# Nanobody design against an RNA-binding S4 domain-containing protein from Lactobacillales

Target sequence: MFNNENEGWILKQQVILETEFMTLGQMLKETTVIGSGGQAKWYLAENTVLVDGEPENRRGRKLYPGMMIEVPDVGTFFMVKKGKVNNEAE

Starting nanobody, numbered sequentially along the chain: EVQLVESGGGLVQAGGSLRLSCAASGFTSSIYEMTWYRQAPGKEREWVAAILSSGRTYYADSVKGRFTISRDNSKNTVYLQMNSLKPEDTAVYYCNVDFSTPWNPDLSYWGQGTQVTVSS

A model of the two together, with the target as the first chain:
Amino acid sequence: MFNNENEGWILKQQVILETEFMTLGQMLKETTVIGSGGQAKWYLAENTVLVDGEPENRRGRKLYPGMMIEVPDVGTFFMVKKGKVNNEAE
Amino acid sequence: EVQLVESGGGLVQAGGSLRLSCAASGFTSSIYEMTWYRQAPGKEREWVAAILSSGRTYYADSVKGRFTISRDNSKNTVYLQMNSLKPEDTAVYYCNVDFSTPWNPDLSYWGQGTQVTVSS
Repeated sequence: MFNNENEGWILKQQVILETEFMTLGQMLKETTVIGSGGQAKWYLAENTVLVDGEPENRRGRKLYPGMMIEVPDVGTFFMVKKGKVNNEAE
Repeated sequence: EVQLVESGGGLVQAGGSLRLSCAASGFTSSIYEMTWYRQAPGKEREWVAAILSSGRTYYADSVKGRFTISRDNSKNTVYLQMNSLKPEDTAVYYCNVDFSTPWNPDLSYWGQGTQVTVSS
């Protein structure tokens, strides 16, 4: 039964995964939280980013479909795999 | 110092089961994630399943419902229980570990692989 109080789901921005995952550094760059991939290490050292509620400071952290990423003062991102009808992995 | 030892591969008939093991040793720093990949001859390496230090698991669509990844933290060992095996599961299965050292928090190490062959 769906709960209308899935706040993170309703308020979050979707990030589309073309493959099985992307790294946290890649996500921060693609969502324009940082200007370049080189900024990721510094950004994560200065800002507590949560991956499924856990603090994460590794720019190489793999982000899988269904994960929720909370970026302080920016918002929440939800990882969604691109639709199955476009299965290019084969 | 660091070492990954895969085992449990072999020859099995379609519909059968195998259990792979990957024992990690020599890691003095944090292991964040353990992952199985596979590679069939002439194909690109394919991600199969992952288990995080939290115990959370993730699976490729092609194996969901048939494969189960699990971890014994006391032994730093990850397992892949493979049920209802199909010929298309034939591949070398590689164990991969994501870990950190004081100098680099984003390191990865690969095992040498174990062969799984599923006959039709």

Every structure and effect described here comes from computational prediction, not from measurement.

## Phenylalanine in place of Tyr32, serine in place of Glu33

In the nanobody's CDR1, Tyr32 rests against target Arg58, while Glu33 packs against and hydrogen-bonds to target Tyr64. Predicted affinity falls, so the starting nanobody remains the working design. The candidate has no reliable pose. Serine may be too short to reach Tyr64, though either edit could be responsible.

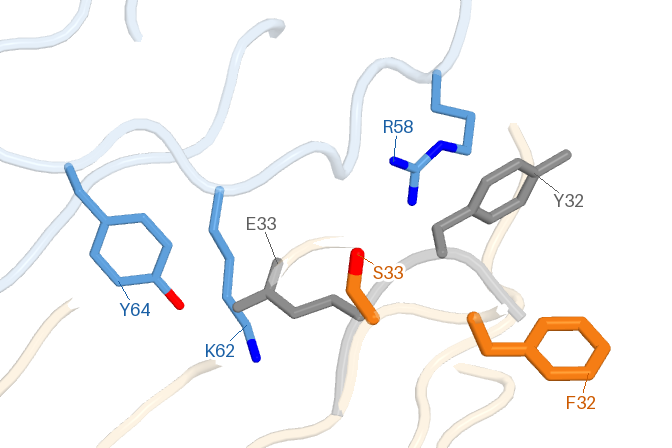
The Tyr32 and Glu33 edits, overlaid on the earlier pose, with old side chains gray, new ones orange and target Arg58, Lys62 and Tyr64 blue. Only one of the repeated predictions is pictured each time, with dashes for its possible hydrogen bonds; the text follows the consensus of the predictions, so the two can differ.

## Isoleucine in place of Pro105, leucine in place of Asp106

Both CDR3 residues graze target Arg58, and Asp106 also brushes Arg59 and Gly60. The pair is predicted to impair binding and is dropped. No dependable pose emerges; losing an acid beside the target's arginines is a plausible cost.

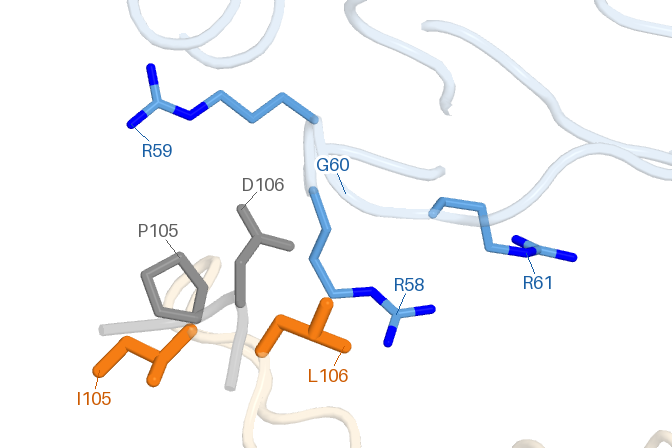
The Pro105 and Asp106 edits beside the target loop from Arg58 to Arg61.

## Isoleucine in place of Tyr58, valine in place of Pro105

Tyr58 in CDR2 lies against target Tyr64 and Met67, while Pro105 skims target Arg58. This candidate is less likely to bind, by the model, and is set aside. Its placement is uncertain, but branched isoleucine may be a poor substitute for a flat ring.

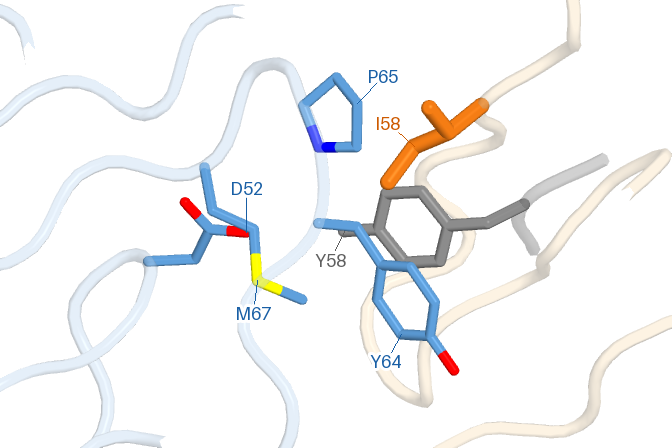
Isoleucine in place of Tyr58, with target Asp52, Tyr64, Pro65 and Met67.

## Glutamate in place of Asp98, glycine in place of Pro102

In CDR3, Asp98 forms a salt bridge with target Lys62, and Pro102 has no steady contact. Predicted affinity rises, and this becomes the working design.

Glu98 bridges to target Arg58 and Arg61 as well as Lys62. Gly102 grazes target Asn57, and the nanobody's Tyr32 shifts from Arg58 to Arg61. The longer acid probably reaches further into this basic loop, although glycine's flexibility may contribute.

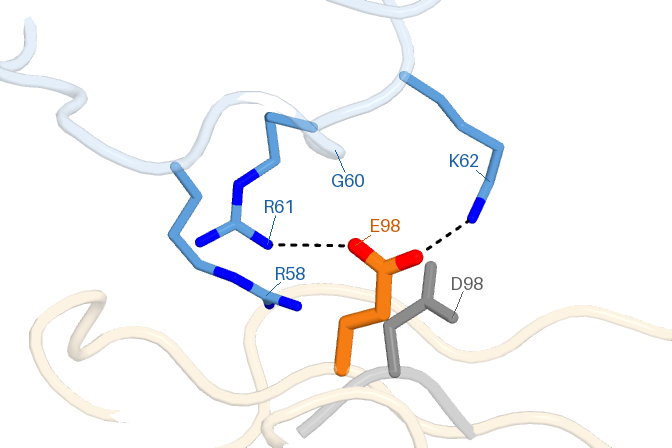
Glutamate in place of Asp98, with target Arg58, Gly60, Arg61 and Lys62.

## Glutamate in place of Tyr32, asparagine in place of Arg56, prolines in place of Ser100 and Gly102

Tyr32 leans on target Arg61. Arg56 in CDR2, Ser100 and Gly102 only brush target Asp52, Arg61 and Asn57, respectively. Predicted affinity falls sharply, and the edits are discarded. The model finds no convincing pose; the lost ring or a proline-stiffened CDR3 could be to blame.

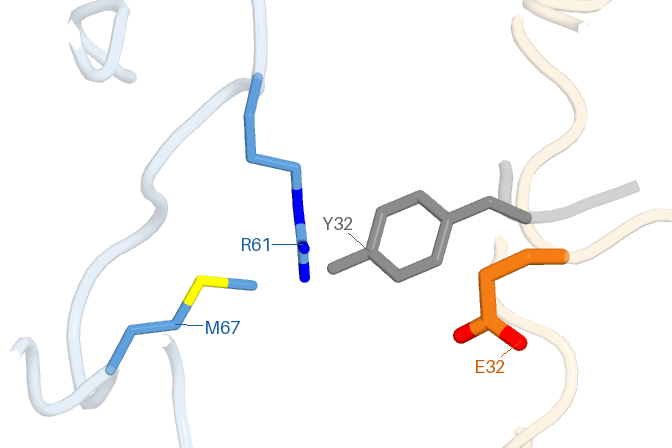
Glutamate in place of Tyr32, with target Arg61 and Met67.

## Isoleucine in place of Ala50, glutamine in place of Phe99

Ala50 in CDR2 sits against target Tyr64, and the backbone of Phe99 in CDR3 hydrogen-bonds to target Arg61. The edits are predicted to impair binding severely, leaving the working design unchanged. No pose is trustworthy, but isoleucine may crowd Tyr64 where alanine fits.

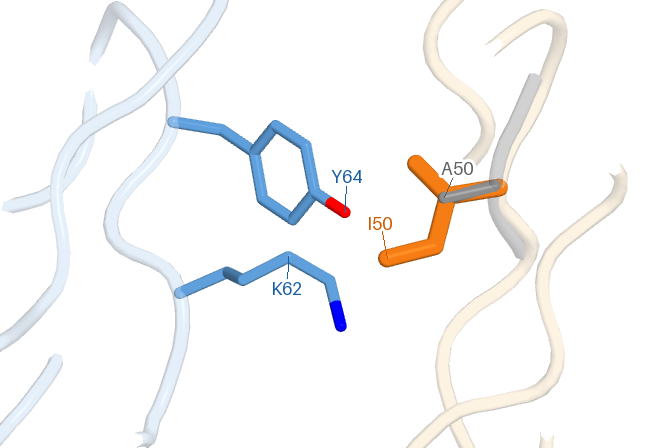
Isoleucine in place of Ala50, overlaid on the earlier pose, with target Lys62 and Tyr64.

## Tyrosine in place of Glu98, glutamine in place of Gly102

Glu98 pairs with target Arg58, Arg61 and Lys62, while Gly102 lightly meets target Asn57. By the model, this candidate is far less likely to bind, and it is rejected. It has no settled pose. Neutral tyrosine cannot make the salt bridges, which is the likeliest explanation.

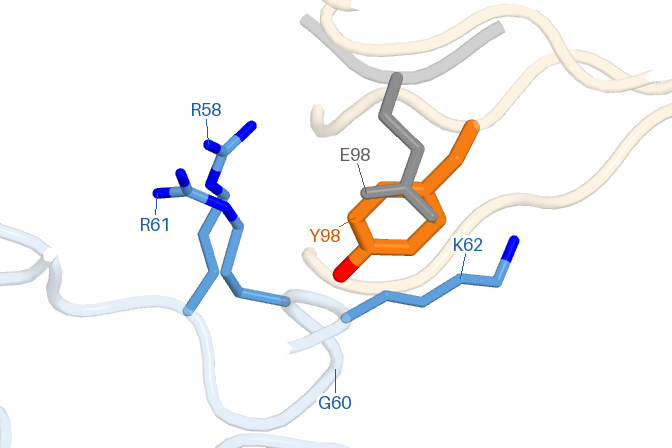
Tyrosine in place of Glu98, with target Arg58, Gly60, Arg61 and Lys62.

## Isoleucine in place of Glu33, valine in place of Leu107

Glu33 now forms a salt bridge with target Lys62 alongside its Tyr64 contacts. Leu107 in CDR3 grazes target Arg58. Predicted affinity falls steeply, so neither edit stays. The pose is unresolved. Like serine earlier, isoleucine removes the acid at position 33, suggesting that it matters, though neither was tried alone.

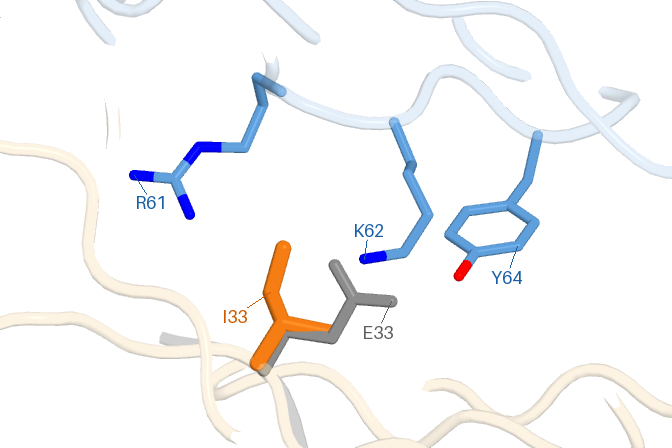
Isoleucine in place of Glu33, overlaid on the earlier pose, with target Arg61, Lys62 and Tyr64.

## Leucine in place of Phe99, threonine in place of Trp103

Phe99 hydrogen-bonds through its backbone to target Arg61, and Trp103, also in CDR3, has no lasting contact. The pair is predicted to improve binding and joins the working design.

Leu99 merely brushes target Arg58, and Thr103 has no steady partner, so the contacts do not explain the gain. Shedding bulky rings might help the loop settle.

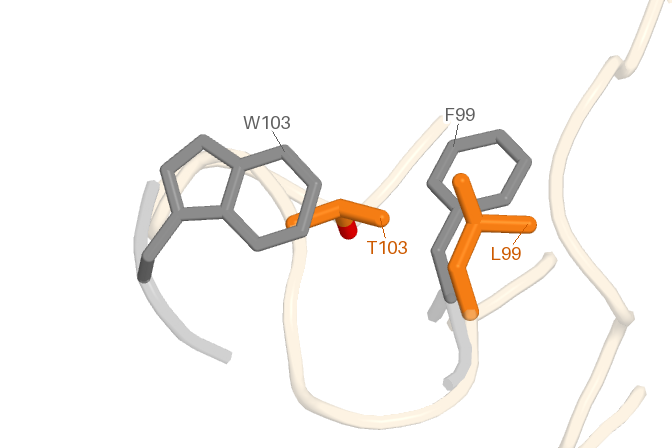
The Phe99 and Trp103 edits, with no target residue close enough to draw.

## Glycine in place of Asn96, methionine in place of Leu107

These CDR3 residues lightly touch target Lys62 and Arg58, respectively. Predicted affinity falls, and the working design stands. Neither new residue keeps a steady contact, and the nanobody's Pro105 loses a backbone hydrogen bond to Arg58. The original residues may support the loop's shape.

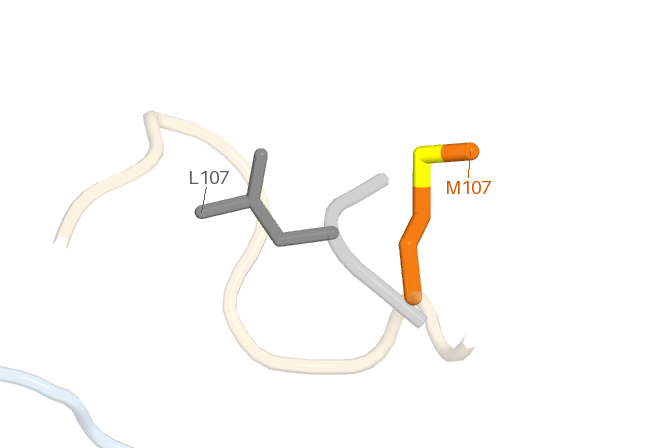
Methionine in place of Leu107, with the old binder overlaid on the new pose and no target residue close enough to draw.

## Histidine in place of Tyr32, arginines in place of Ala50 and Ser100, asparagine in place of Thr101

Tyr32 packs against target Arg61 and Ala50 against target Tyr64; Ser100 and Thr101 have no stable partners. The candidate is much less likely to bind, by the model, and goes no further. It cannot be placed reliably. Arginine may crowd position 50, and added positive charge probably suits the target's basic loop poorly.

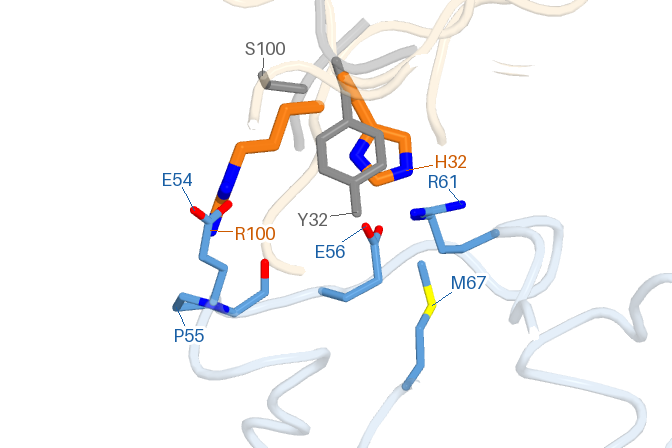
The Tyr32 and Ser100 edits, overlaid on the earlier pose, with target Glu54, Pro55, Glu56, Arg61 and Met67.

## Arginine in place of Ile31, phenylalanine in place of Tyr58

Ile31 in CDR1 makes no steady contact, and Tyr58 rests on target Tyr64. These edits are predicted to impair binding and are not adopted.

Arg31 gains a salt bridge to target Glu54, Phe58 stays on Tyr64, and the nanobody's Ala60 meets target Glu20. However, Tyr32 leaves target Arg61 and Pro105 loses its hydrogen bond to target Arg58. Those losses may outweigh the gains.

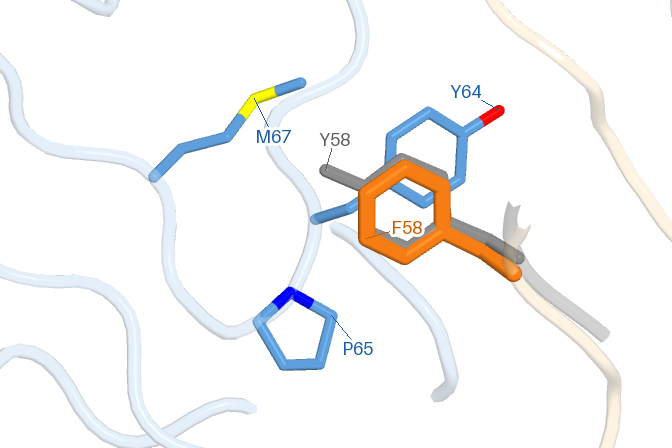
Phenylalanine in place of Tyr58, with target Tyr64, Pro65 and Met67.

## Tyrosine in place of Thr35, leucine in place of Tyr58, asparagine in place of Ser100, phenylalanine in place of Leu107

Thr35 in CDR1 skims target Lys62 and Tyr64, Tyr58 packs against Tyr64, Ser100 has no steady contact, and Leu107 brushes target Arg58. Predicted affinity falls a long way, and all four edits are dropped. With no credible pose, crowding at position 35 and the lost ring at 58 are only possible causes.

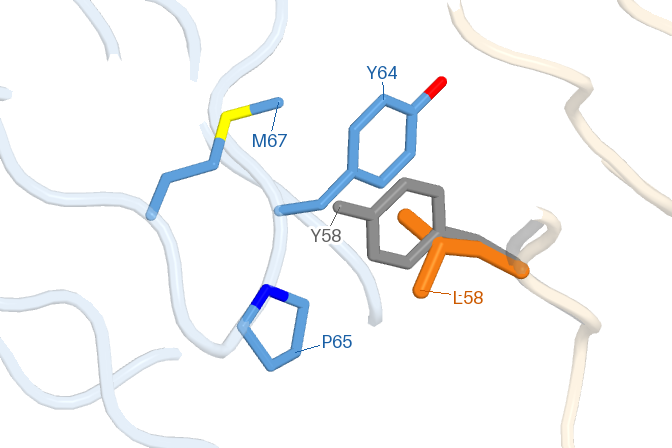
Leucine in place of Tyr58, overlaid on the earlier pose, with target Tyr64, Pro65 and Met67.

## Lysine in place of Ser30, glutamate in place of Asp106

Neither Ser30 in CDR1 nor Asp106 holds a steady contact. The model rates this candidate less likely to bind, so the working design stays. Lys30 finds no partner, Glu106 only grazes target Arg58, and the backbone of the nanobody's Leu99 gains a hydrogen bond to that arginine. These contacts do not account for the decline.

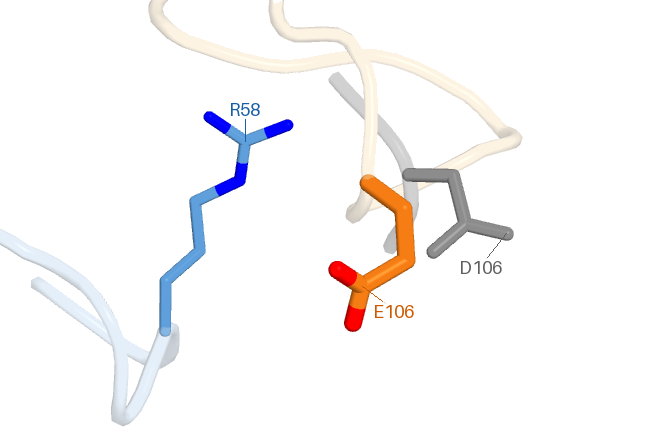
Glutamate in place of Asp106, with target Arg58.

## Arginine in place of Ile31, phenylalanine in place of Tyr58, alanine in place of Pro105, glutamate in place of Asp106

Ile31 and Asp106 lack steady contacts, Tyr58 lies on target Tyr64, and Pro105's backbone hydrogen-bonds to target Arg58. Predicted affinity rises, and all four edits enter the working design.

Glu106 packs against target Arg58, forms a salt bridge with it and hydrogen-bonds to the backbone of Arg59 and Gly60, while Ala105 only brushes Arg58. Arg31 hydrogen-bonds to the backbone of target Pro55, and Phe58 covers target Tyr64 and Met67. Elsewhere, the nanobody's Ser100 gains hydrogen bonds to target Glu56 and Arg58, and Asn104 to the backbone of target Lys41, while Tyr32 leaves target Arg61.

Three of these edits appeared in losing candidates. Removing the proline may let CDR3 position Glu106 better, but alanine's role is not isolated.

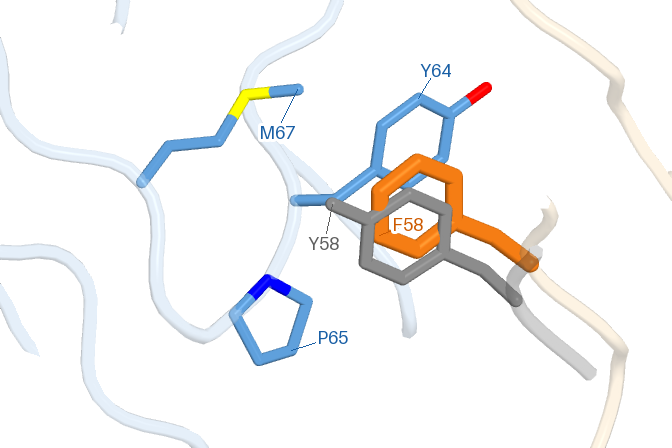
Phenylalanine in place of Tyr58, with target Tyr64, Pro65 and Met67.

## Leucine in place of Phe58, aspartate in place of Glu106

Phe58 contacts target Tyr64 and Met67, and Glu106 grips target Arg58, Arg59 and Gly60. The pair is predicted to impair binding greatly and is discarded.

Leu58 keeps only Tyr64, and Asp106 only the Gly60 backbone bond. The nanobody's Arg31, Glu33 and Arg56 lose their links to target Pro55, Lys62 and Asp52, respectively, although its Leu52 meets Tyr64 and Arg56 finds the backbone of target Pro65. Reduced reach at both edited sites probably loosens the fit.

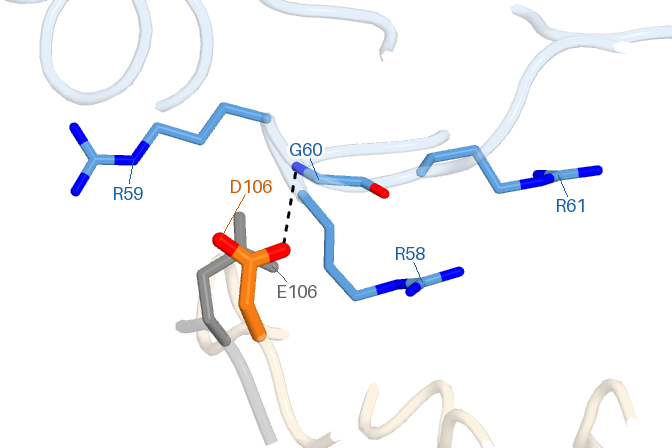
Aspartate in place of Glu106, beside the target loop from Arg58 to Arg61.

## Lysine in place of Ser30, glycine in place of Asn104

Ser30 has no steady partner, while Asn104 in CDR3 hydrogen-bonds to the backbone of target Lys41 and packs against Ala45. Predicted affinity is essentially unchanged, and the working design is retained.

Lys30 again makes no lasting contact. The backbones of Gly104 and Gly102 hydrogen-bond to target Asn57, and Arg31 pairs with target Glu54, perhaps offsetting the lost contacts with the target's helix.

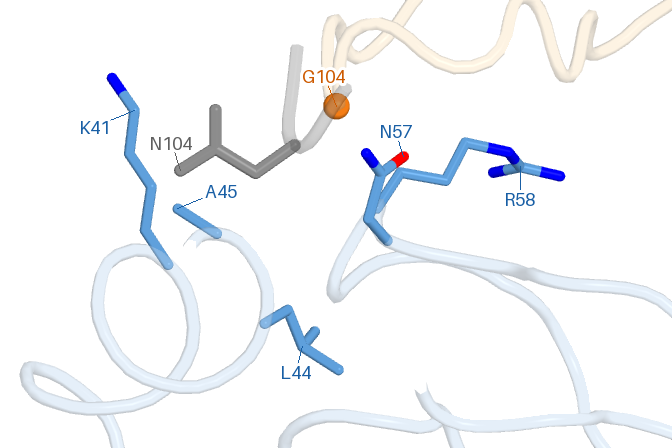
Glycine in place of Asn104, with target Lys41, Leu44, Ala45, Asn57 and Arg58.

## Tyrosine in place of Arg56, isoleucine in place of Glu98, glutamine in place of Asn104, aspartate in place of Glu106

Arg56 pairs with target Asp52, and Glu98 with target Arg58 and Lys62. Asn104 contacts target Lys41 and Ala45, and Glu106 holds target Arg58 through Gly60. Predicted affinity falls heavily, and the candidate is rejected. No reliable pose remains, plausibly because several salt bridges are removed or weakened together.

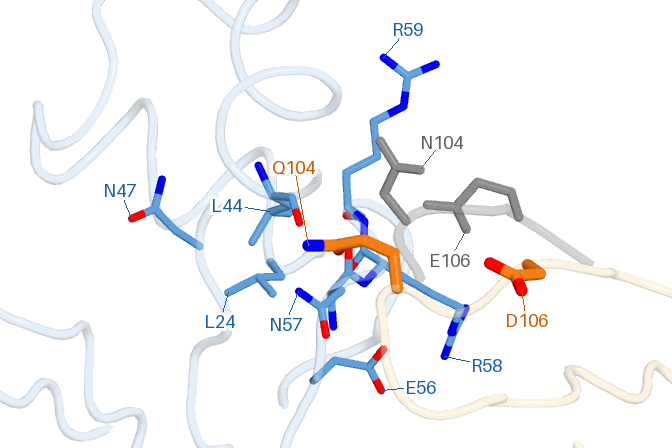
The Asn104 and Glu106 edits, overlaid on the earlier pose, with target residues including Leu44, Asn57, Arg58 and Arg59.

## The final design and what the target wants

The best design carries Arg31, Phe58, Glu98, Leu99, Gly102, Thr103, Ala105 and Glu106. It is predicted to bind far better than the start, with moderate confidence in the modelled interface.

Final sequence: EVQLVESGGGLVQAGGSLRLSCAASGFTSSRYEMTWYRQAPGKEREWVAAILSSGRTFYADSVKGRFTISRDNSKNTVYLQMNSLKPEDTAVYYCNVELSTGTNAELSYWGQGTQVTVSS

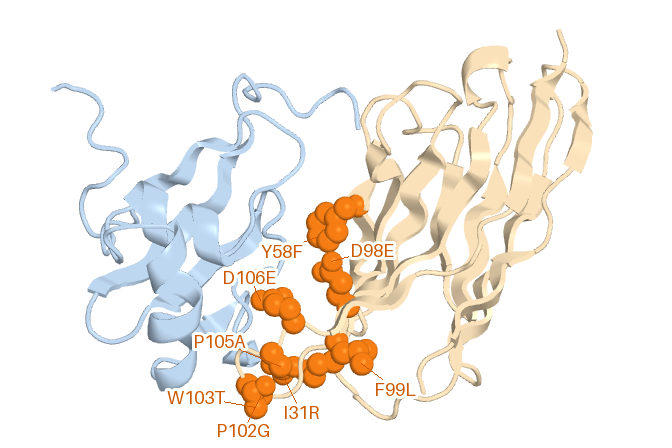
The final complex, with the target pale blue, the nanobody pale orange and side chains that differ from the start as orange spheres.

The predictions favor long acidic side chains facing the target's basic loop: nanobody Glu33 at Lys62, Glu98 at Arg58 and Lys62, and Glu106 at Arg58 and the adjoining backbone. Glu106 appears useful only in a suitable setting, here one that includes Ala105.

Around target Tyr64, they favor an aromatic ring at nanobody position 58 and a small residue at 50. Framework Trp47, never edited, packs against target Glu20, Phe21 and Tyr64. Nanobody Arg56 at target Asp52 and Ser100 at target Glu56 and Arg58 add polar contacts, while position 104 appears more tolerant.

The predictions argue against removing the acids, putting aliphatic residues at 58 or adding bulk at 50. All of these edits came in combinations, so their individual effects remain inferences.